# Fitting an antibody to the core-binding domain of XerC

The starting design is an antibody Fv that sits across several helices of its target, the core-binding domain of the tyrosine recombinase XerC from Stutzerimonas stutzeri. Its heavy chain (HC) and light chain (LC) both take part, and residues are numbered sequentially along each chain.

Target sequence: MQNELDAYFEYLRSARQLSGHSLDAYRRDLDKVLTYCERERIAGWRDLQGRHLRHLIAEQHRQGQSSRSLARLLSSVRGLYRYLN

Starting design: VH: EVQLVESGGGLVQPGGSLRLSCAASGFTSNDSIVHWVRQSPGKGLEWVARIYVDSGYARYADSVKGRFTISADTSKNTAYLQMNSLRAEDTAIYYCSRQVYDDDRYDHYWGQGTLVTVSS VL: DIQMTQSPILLSASVGDRVTITCRASQDIVYFIAWYQQRTNGSPRLLIYSVDVLASGVPSRFSGSRSGTDFTLTISSLQPEDEADYYCQQNTFTHYTFGAGTKVEIK

Predicted structure:
């Protein structure tokens, strides 16, 4: 999972020219997803399914994450999967 | 004004336990990350653990995994580090730090540290 | 673990000098490096994150750069209050590692 993220962030910086602040925001969102995957023993990005993502979002929402923050996290995940295609 | 105050440090024998606290004031956001970082004369700064306050998602350094547990209580605006099975090499000043963020800002605060001494 | 090799260990300079501190990562850490300042008897303070983004309240004389796995903190004109220990930190996804530190002394 880590190697794909490293490649994605090089792409975001060099090809999409995202600012360092934006890169750090995406890093925080995707780091939450990685932490969830470690706890749930999900080994690869291909093993992360829609039910897992719904579970992650439900946990964030119950713990007070705003709808705006949840939407940003989903955009970060969607952007990663578009890149991995 | 944001302030972080660590407490719970002290002298403990090897194999013992301590619970460190990091009380925050001056902000009320669940969008924050709490870290514990320790500093010893022989090792400099060493990251120990972090928790996303909003999710409870925690991660640990390999040197403390299985022995230490980080947690957060949002109602008290306080984070904790439960340290079990302490060893001499855990002797250090333990700092808490808190990263507070929103769409446009990223602020990073540190406490003054609390000393933990593990000695026979 | 990703090792961060920081140099020099000790740097002695005069007020007004340009100061450069280097960290080398043992593997690719992309853009996820931070720099911290710690004054004598003080706590660490974030200076820079994501290579070159200044943290809030940090003077513009501090800057950062990347060349591959080599990362640099620069103080363009050293001030008396800049006497401190400086640490780099990689903060990618799984493990966070600090460099050993650089002590900056004013002559």
């Amino acid at each position: 999972m880590q190697n794909e993220l490293d490649a994605y962030f090089e792409y975001l910086r060099s090809a999409r020219q995202l600012s360092g602040h934006s890169l750090d925001a995406y890093r925080r969102d995707l780091d939450k997803v990685l932490t969830y995957c470690e706890r749930e023993r999900i080994a690869g990005w291909r093993d992360l399914q829609g039910r897992h993502l719904r579970h992650l979002i439900a946990e964030q929402h119950r713990q007070g994450q705003s709808s705006r923050s949840l939407a940003r996290l989903l955009s970060s995940v969607r952007g990663l999967y578009r890149y991995l295609n | 004004e944001v302030q972080l105050v660590e407490s719970g440090g002290g002298l403990v024998q090897p194999g013992g336990s301590l619970r460190l606290s990091c009380a925050a004031s001056g902000f009320t956001s669940n969008d924050s990350i709490v870290h514990w970082v320790r500093q010893s004369p022989g090792k400099g700064l060493e990251w120990v653990a972090r928790i996303y306050v909003d999710s409870g998602y925690a991660r640990y350094a390999d040197s403390v995994k299985g022995r230490f547990t980080i947690s957060a209580d949002t109602s008290k605006n306080t984070a904790y580090l439960q340290m079990n099975s302490l060893r001499a090499e855990d002797t250090a000043i333990y700092y808490c730090s808190r990263q507070v963020y929103d769409d446009d800002r990223y602020d990073h605060y540190w406490g003054q540290g609390t000393l933990v001494t593990v000695s026979s | 673990d990703i090792q961060m090799t920081q140099s020099p260990i000790l740097l002695s300079a005069s007020v007004g000098d340009r100061v450069t501190i280097t960290c080398r990562a043992s593997q690719d850490i992309v853009y996820f490096i931070a720099w911290y300042q710690q004054r004598t008897n003080g706590s660490p303070r974030l200076l820079i994150y994501s290579v070159d983004v200044l943290a809030s309240g940090v003077p513009s004389r501090f800057s950062g750069s990347r060349s591959g796995t080599d990362f640099t903190l620069t103080i363009s004109s050293l001030q008396p209050e800049d006497e401190a220990d400086y640490y780099c930190q990689q903060n990618t996804f799984t493990h966070y590692t600090f460099g050993a530190g650089t002590k900056v002394e004013i002559k």

CDR-H2 gathers around target D31, K32 and T35, while CDR-H3 reaches target H21, R28, R68 and R72. The light chain covers the target's N-terminal helix and the stretch from G20 to R27.

Nothing here was measured in a lab: the structures are predicted, and each effect is judged by how a model rates the interface.

## CDR-H2 and CDR-L3 around target D31

Q: HC Y52 hydrogen-bonds to target D31 and rests against D31 and K32. What does HC Y52T do?

A: Computed binding goes down sharply, and the model cannot place the binder reliably. Threonine keeps a hydroxyl, but is probably too short to deliver it to target D31 or replace the ring's surface.

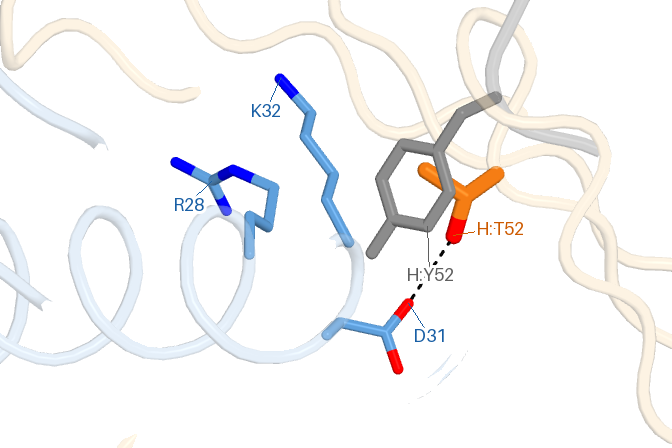
HC Y52T beside target R28, D31 and K32, with the old side chain gray, the new one orange and target residues blue. The close-ups each come from a single predicted structure, whose polar contacts are dashed; the text follows the consensus of the predictions, so the two can differ.

Q: How does HC Y52R fare at the same spot between target D31 and K32?

A: It comes out behind in the prediction. Arginine forms a salt bridge with target D31 and lies along K32 and T35, but brings its positive charge close to K32. Neighbors rearrange too: HC D31 replaces HC D54 as that lysine's partner, and HC I33 loses target R28. The mixed charges here may suit a neutral residue better.

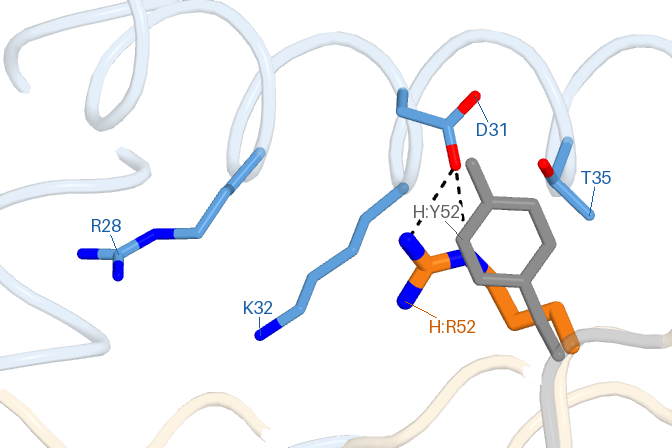
HC Y52R with target R28, D31, K32 and T35, the old binder laid onto the new pose.

Q: LC F93, in CDR-L3, nestles among target Q2, L5, F9, R27, D31 and L34. What happens with LC F93M?

A: The edit is expected to reduce affinity greatly, and no dependable pose emerges. Methionine is hydrophobic too, but a flexible chain likely fills this hollow less well than a flat, rigid ring.

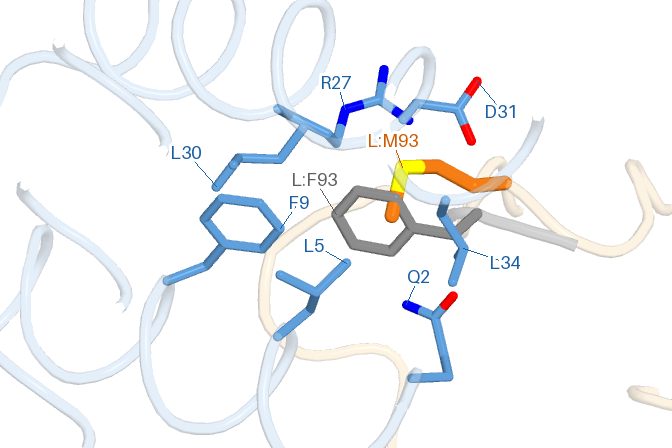
LC F93M among target Q2, L5, F9, R27, L30, D31 and L34.

Q: HC S55 only grazes target Q60 and Q63, while HC Y52 holds target D31 and K32. What about HC Y52Q/S55N?

A: The pair falls far behind in the prediction, with the binder's position uncertain. Losing the ring is a plausible cause, though this trial cannot separate the two edits.

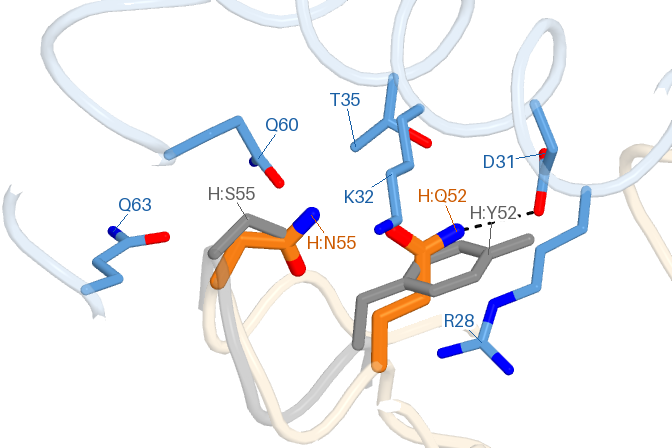
HC Y52Q/S55N near target R28, D31, K32, T35, Q60 and Q63.

Q: HC Y57 lies against target K32, T35, Y36 and L56 and hydrogen-bonds to E59. HC R59 forms salt bridges with target D31 and E38 and a hydrogen bond with T35. Where does HC Y57H/R59N land?

A: Computed binding drops steeply, and the model offers no trustworthy arrangement. Histidine has less surface to bury, and asparagine lacks arginine's charge and reach. Either change, or both, could be responsible.

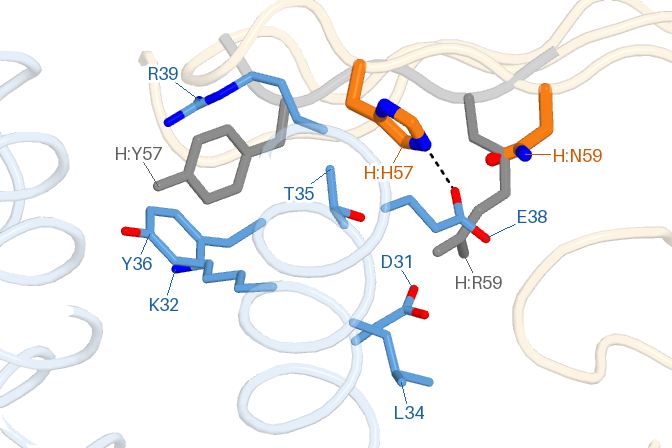
HC Y57H/R59N with target D31, K32, L34, T35, Y36, E38 and R39.

## The heavy chain facing target D24 to K32

Q: HC Q99, in CDR-H3, has no steady contact with the target. What does HC Q99E change?

A: It is expected to enhance affinity, and joins the best design so far. The contacts do not explain this, since the glutamate's only notable target neighbor is the like-charged D24. Longer-range attraction to target R27 and R28 is possible, but speculative.

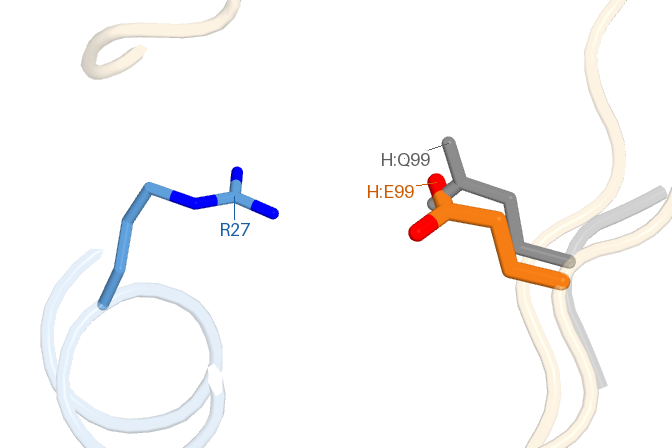
HC Q99E shown with target R27.

Q: HC I33, in CDR-H1, leans on target R28. What follows from HC I33Y?

A: The design comes out far behind in the prediction, without a reliable pose. Tyrosine may be too bulky for the space that the compact isoleucine occupies.

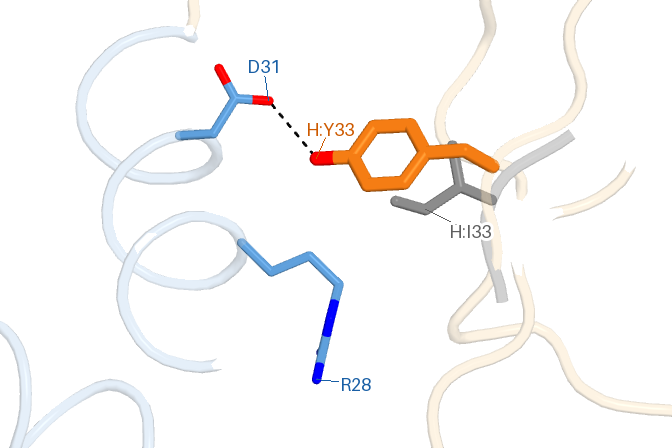
HC I33Y beside target R28 and D31.

Q: HC R105 just brushes target H21, and HC Y52 still meets target D31 and K32. How does HC Y52Q/R105I do?

A: Computed binding goes down heavily, and the placement is again unresolved. Both pairs containing HC Y52Q behave alike, which casts suspicion on the glutamine, although it is never tested alone.

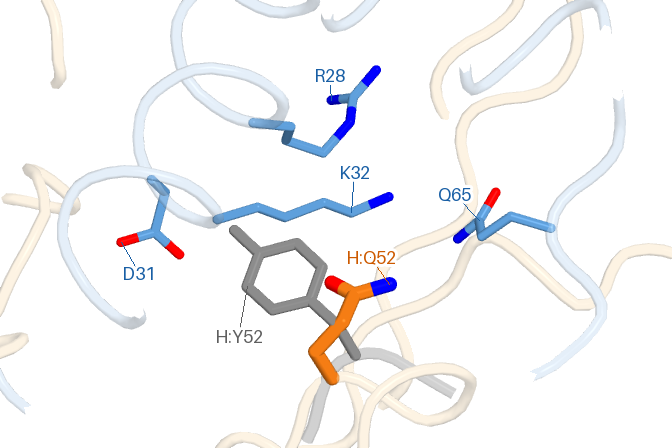
The HC Y52Q edit with target R28, D31, K32 and Q65.

## CDR-L1, CDR-L2 and the nearby framework

Q: LC Y31 hydrogen-bonds to target E10 and covers E10, R13 and L23. What is the effect of LC Y31T?

A: Predicted affinity stays about level, and the edit is not kept. Threonine only skims target R13 and L23. Meanwhile, HC S55 and HC Y57 gain hydrogen bonds to target Q63 and Q60, as a few other contacts fade. Those shifts may compensate, or the ring may contribute less than its contacts suggest.

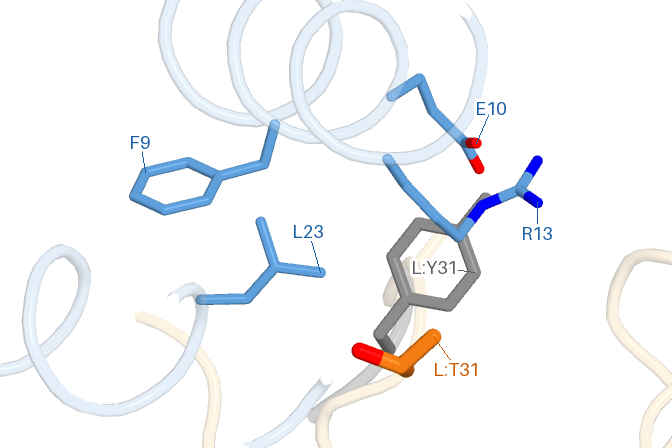
LC Y31T near target F9, E10, R13 and L23.

Q: In the starting pose, framework residue LC Y49 hydrogen-bonds to target H21 and rests on D24, while LC V53 sits against target G20. What comes of LC Y49T/V53I?

A: A large fall in computed binding, with no pose the model trusts. Threonine probably cannot span the tyrosine's distance, and isoleucine may crowd the target backbone. Their shares cannot be told apart.

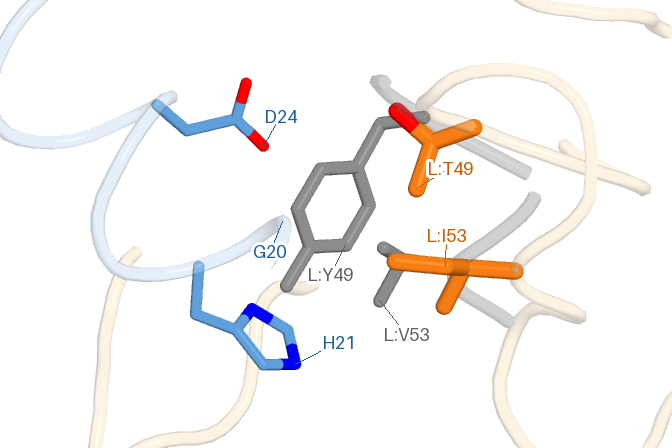
LC Y49T/V53I with target G20, H21 and D24.

Q: And LC V53L by itself, at that contact with target G20?

A: This is expected to reduce affinity substantially. Leucine still meets target G20, but hydrogen bonds vanish from LC Y31 to target E10 and from HC D31 to target S69. Glycine offers no side-chain pocket, so a longer residue may nudge the whole binder out of position.

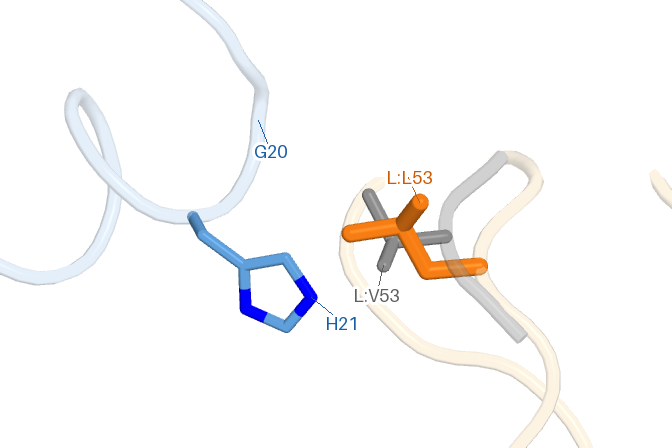
LC V53L beside target G20 and H21.

## CDR-H2 at target D31 and K32

Q: What does HC Y52M make of the tyrosine's hydrogen bond to target D31 and its contact with K32?

A: It trails the best design so far in the prediction. Methionine stays against both residues but loses the hydrogen bond. Like arginine, it seems long enough to keep some packing, while neither supplies a neutral ring with a polar tip.

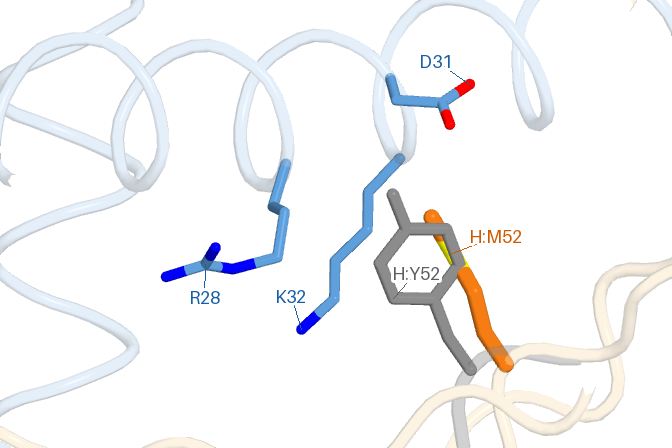
HC Y52M with target R28, D31 and K32.

## The light chain along the N-terminal helix

Q: LC V30 now touches target D6 and E10, and LC T92 has only a glancing contact with target Q2. How does LC V30T/T92N turn out?

A: The pair comes out ahead in the prediction and is carried forward alongside HC Q99E. LC T30 contacts target D6, F9 and E10, and LC N92 hydrogen-bonds to D6, although LC N91 loses its backbone hydrogen bond to target R27. Neutral polar groups plausibly suit this acidic surface, but neither edit can be credited alone.

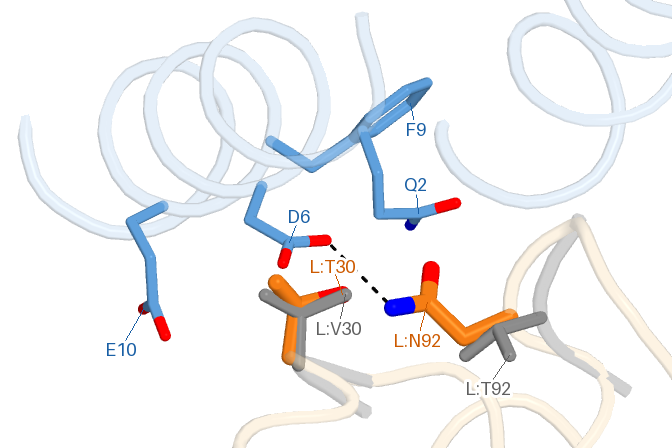
LC V30T/T92N against target Q2, D6, F9 and E10.

## The heavy chain from target R28 to Y36

Q: HC I33 still leans on target R28. What does HC I33Y do on this updated background?

A: Computed binding again goes down a long way. This time there is a pose: the tyrosine hydrogen-bonds to target D31, and HC D31 pairs with target R28, but HC D103 loses its salt bridge to target R72. The bulky ring may shift the heavy chain at a cost the new bonds cannot repay.

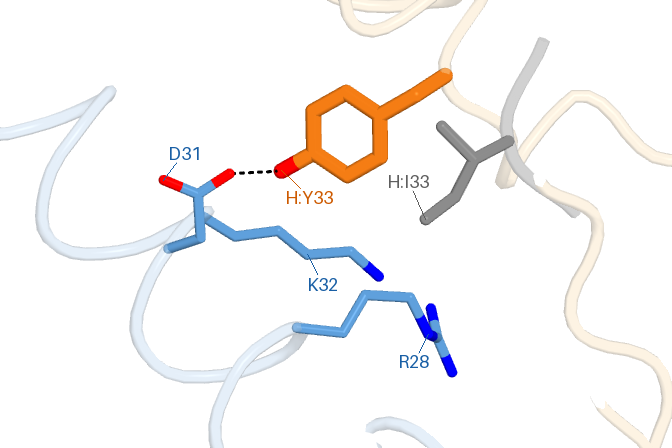
HC I33Y near target R28, D31 and K32.

Q: What about HC I33Y/Y57F, which changes the target R28 contact and also removes the hydroxyl that bonds to target E59?

A: The pair is expected to reduce affinity, though less than HC I33Y alone. HC Y33 merely grazes target R28 and K32, and the salt bridge to target R72 is lost again. HC F57 keeps its contacts with target K32, T35, Y36 and L56, suggesting that the ring matters more than the hydroxyl, at least in this context.

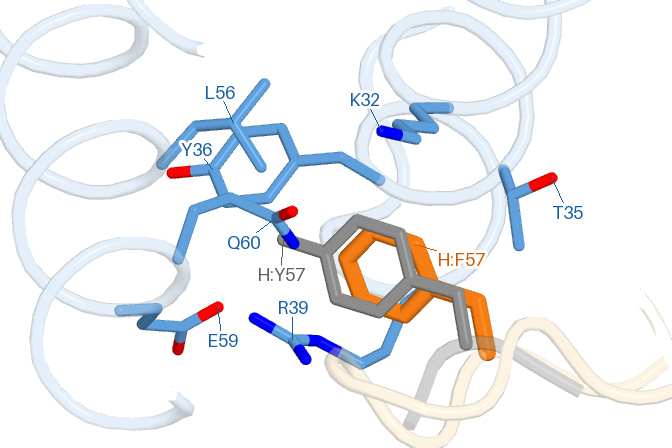
The HC Y57F edit with target K32, T35, Y36, R39, L56, E59 and Q60.

## The whole interface

The best design overall carries HC Q99E and LC V30T/T92N. It comes out far ahead of the start in the prediction, though its modelled interface is only moderately confident.

Final design: VH: EVQLVESGGGLVQPGGSLRLSCAASGFTSNDSIVHWVRQSPGKGLEWVARIYVDSGYARYADSVKGRFTISADTSKNTAYLQMNSLRAEDTAIYYCSREVYDDDRYDHYWGQGTLVTVSS VL: DIQMTQSPILLSASVGDRVTITCRASQDITYFIAWYQQRTNGSPRLLIYSVDVLASGVPSRFSGSRSGTDFTLTISSLQPEDEADYYCQQNNFTHYTFGAGTKVEIK

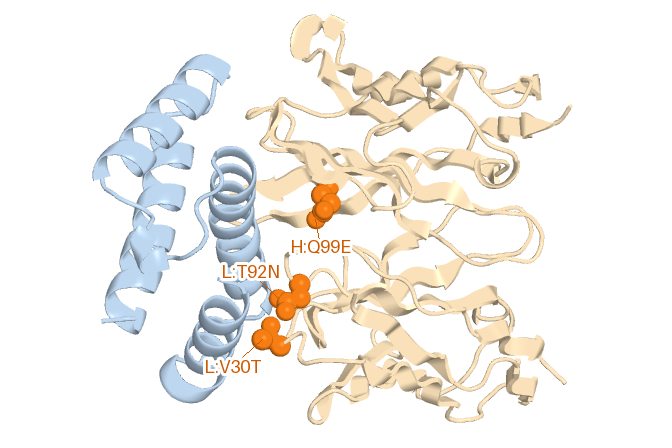
The whole final complex, target pale blue and binder pale orange, with side chains that differ from the start as orange spheres.

For this target, the predictions favor aromatic anchors: tyrosine at HC 52 against target D31 and K32, and phenylalanine at LC 93 among target L5, F9 and L34. They also support keeping a ring at HC 57, arginine at HC 59 for target D31 and E38, and tyrosine at LC 49, though that evidence comes from paired edits. LC 31 is more forgiving.

They favor small, neutral polar residues at LC 30 and 92, taken together, facing the target's acidic N-terminal helix. Glutamate is preferred to glutamine at HC 99, for unclear reasons. What they argue against is giving up the anchoring rings, or adding bulk where the compact HC I33 and LC V53 meet target R28 and G20.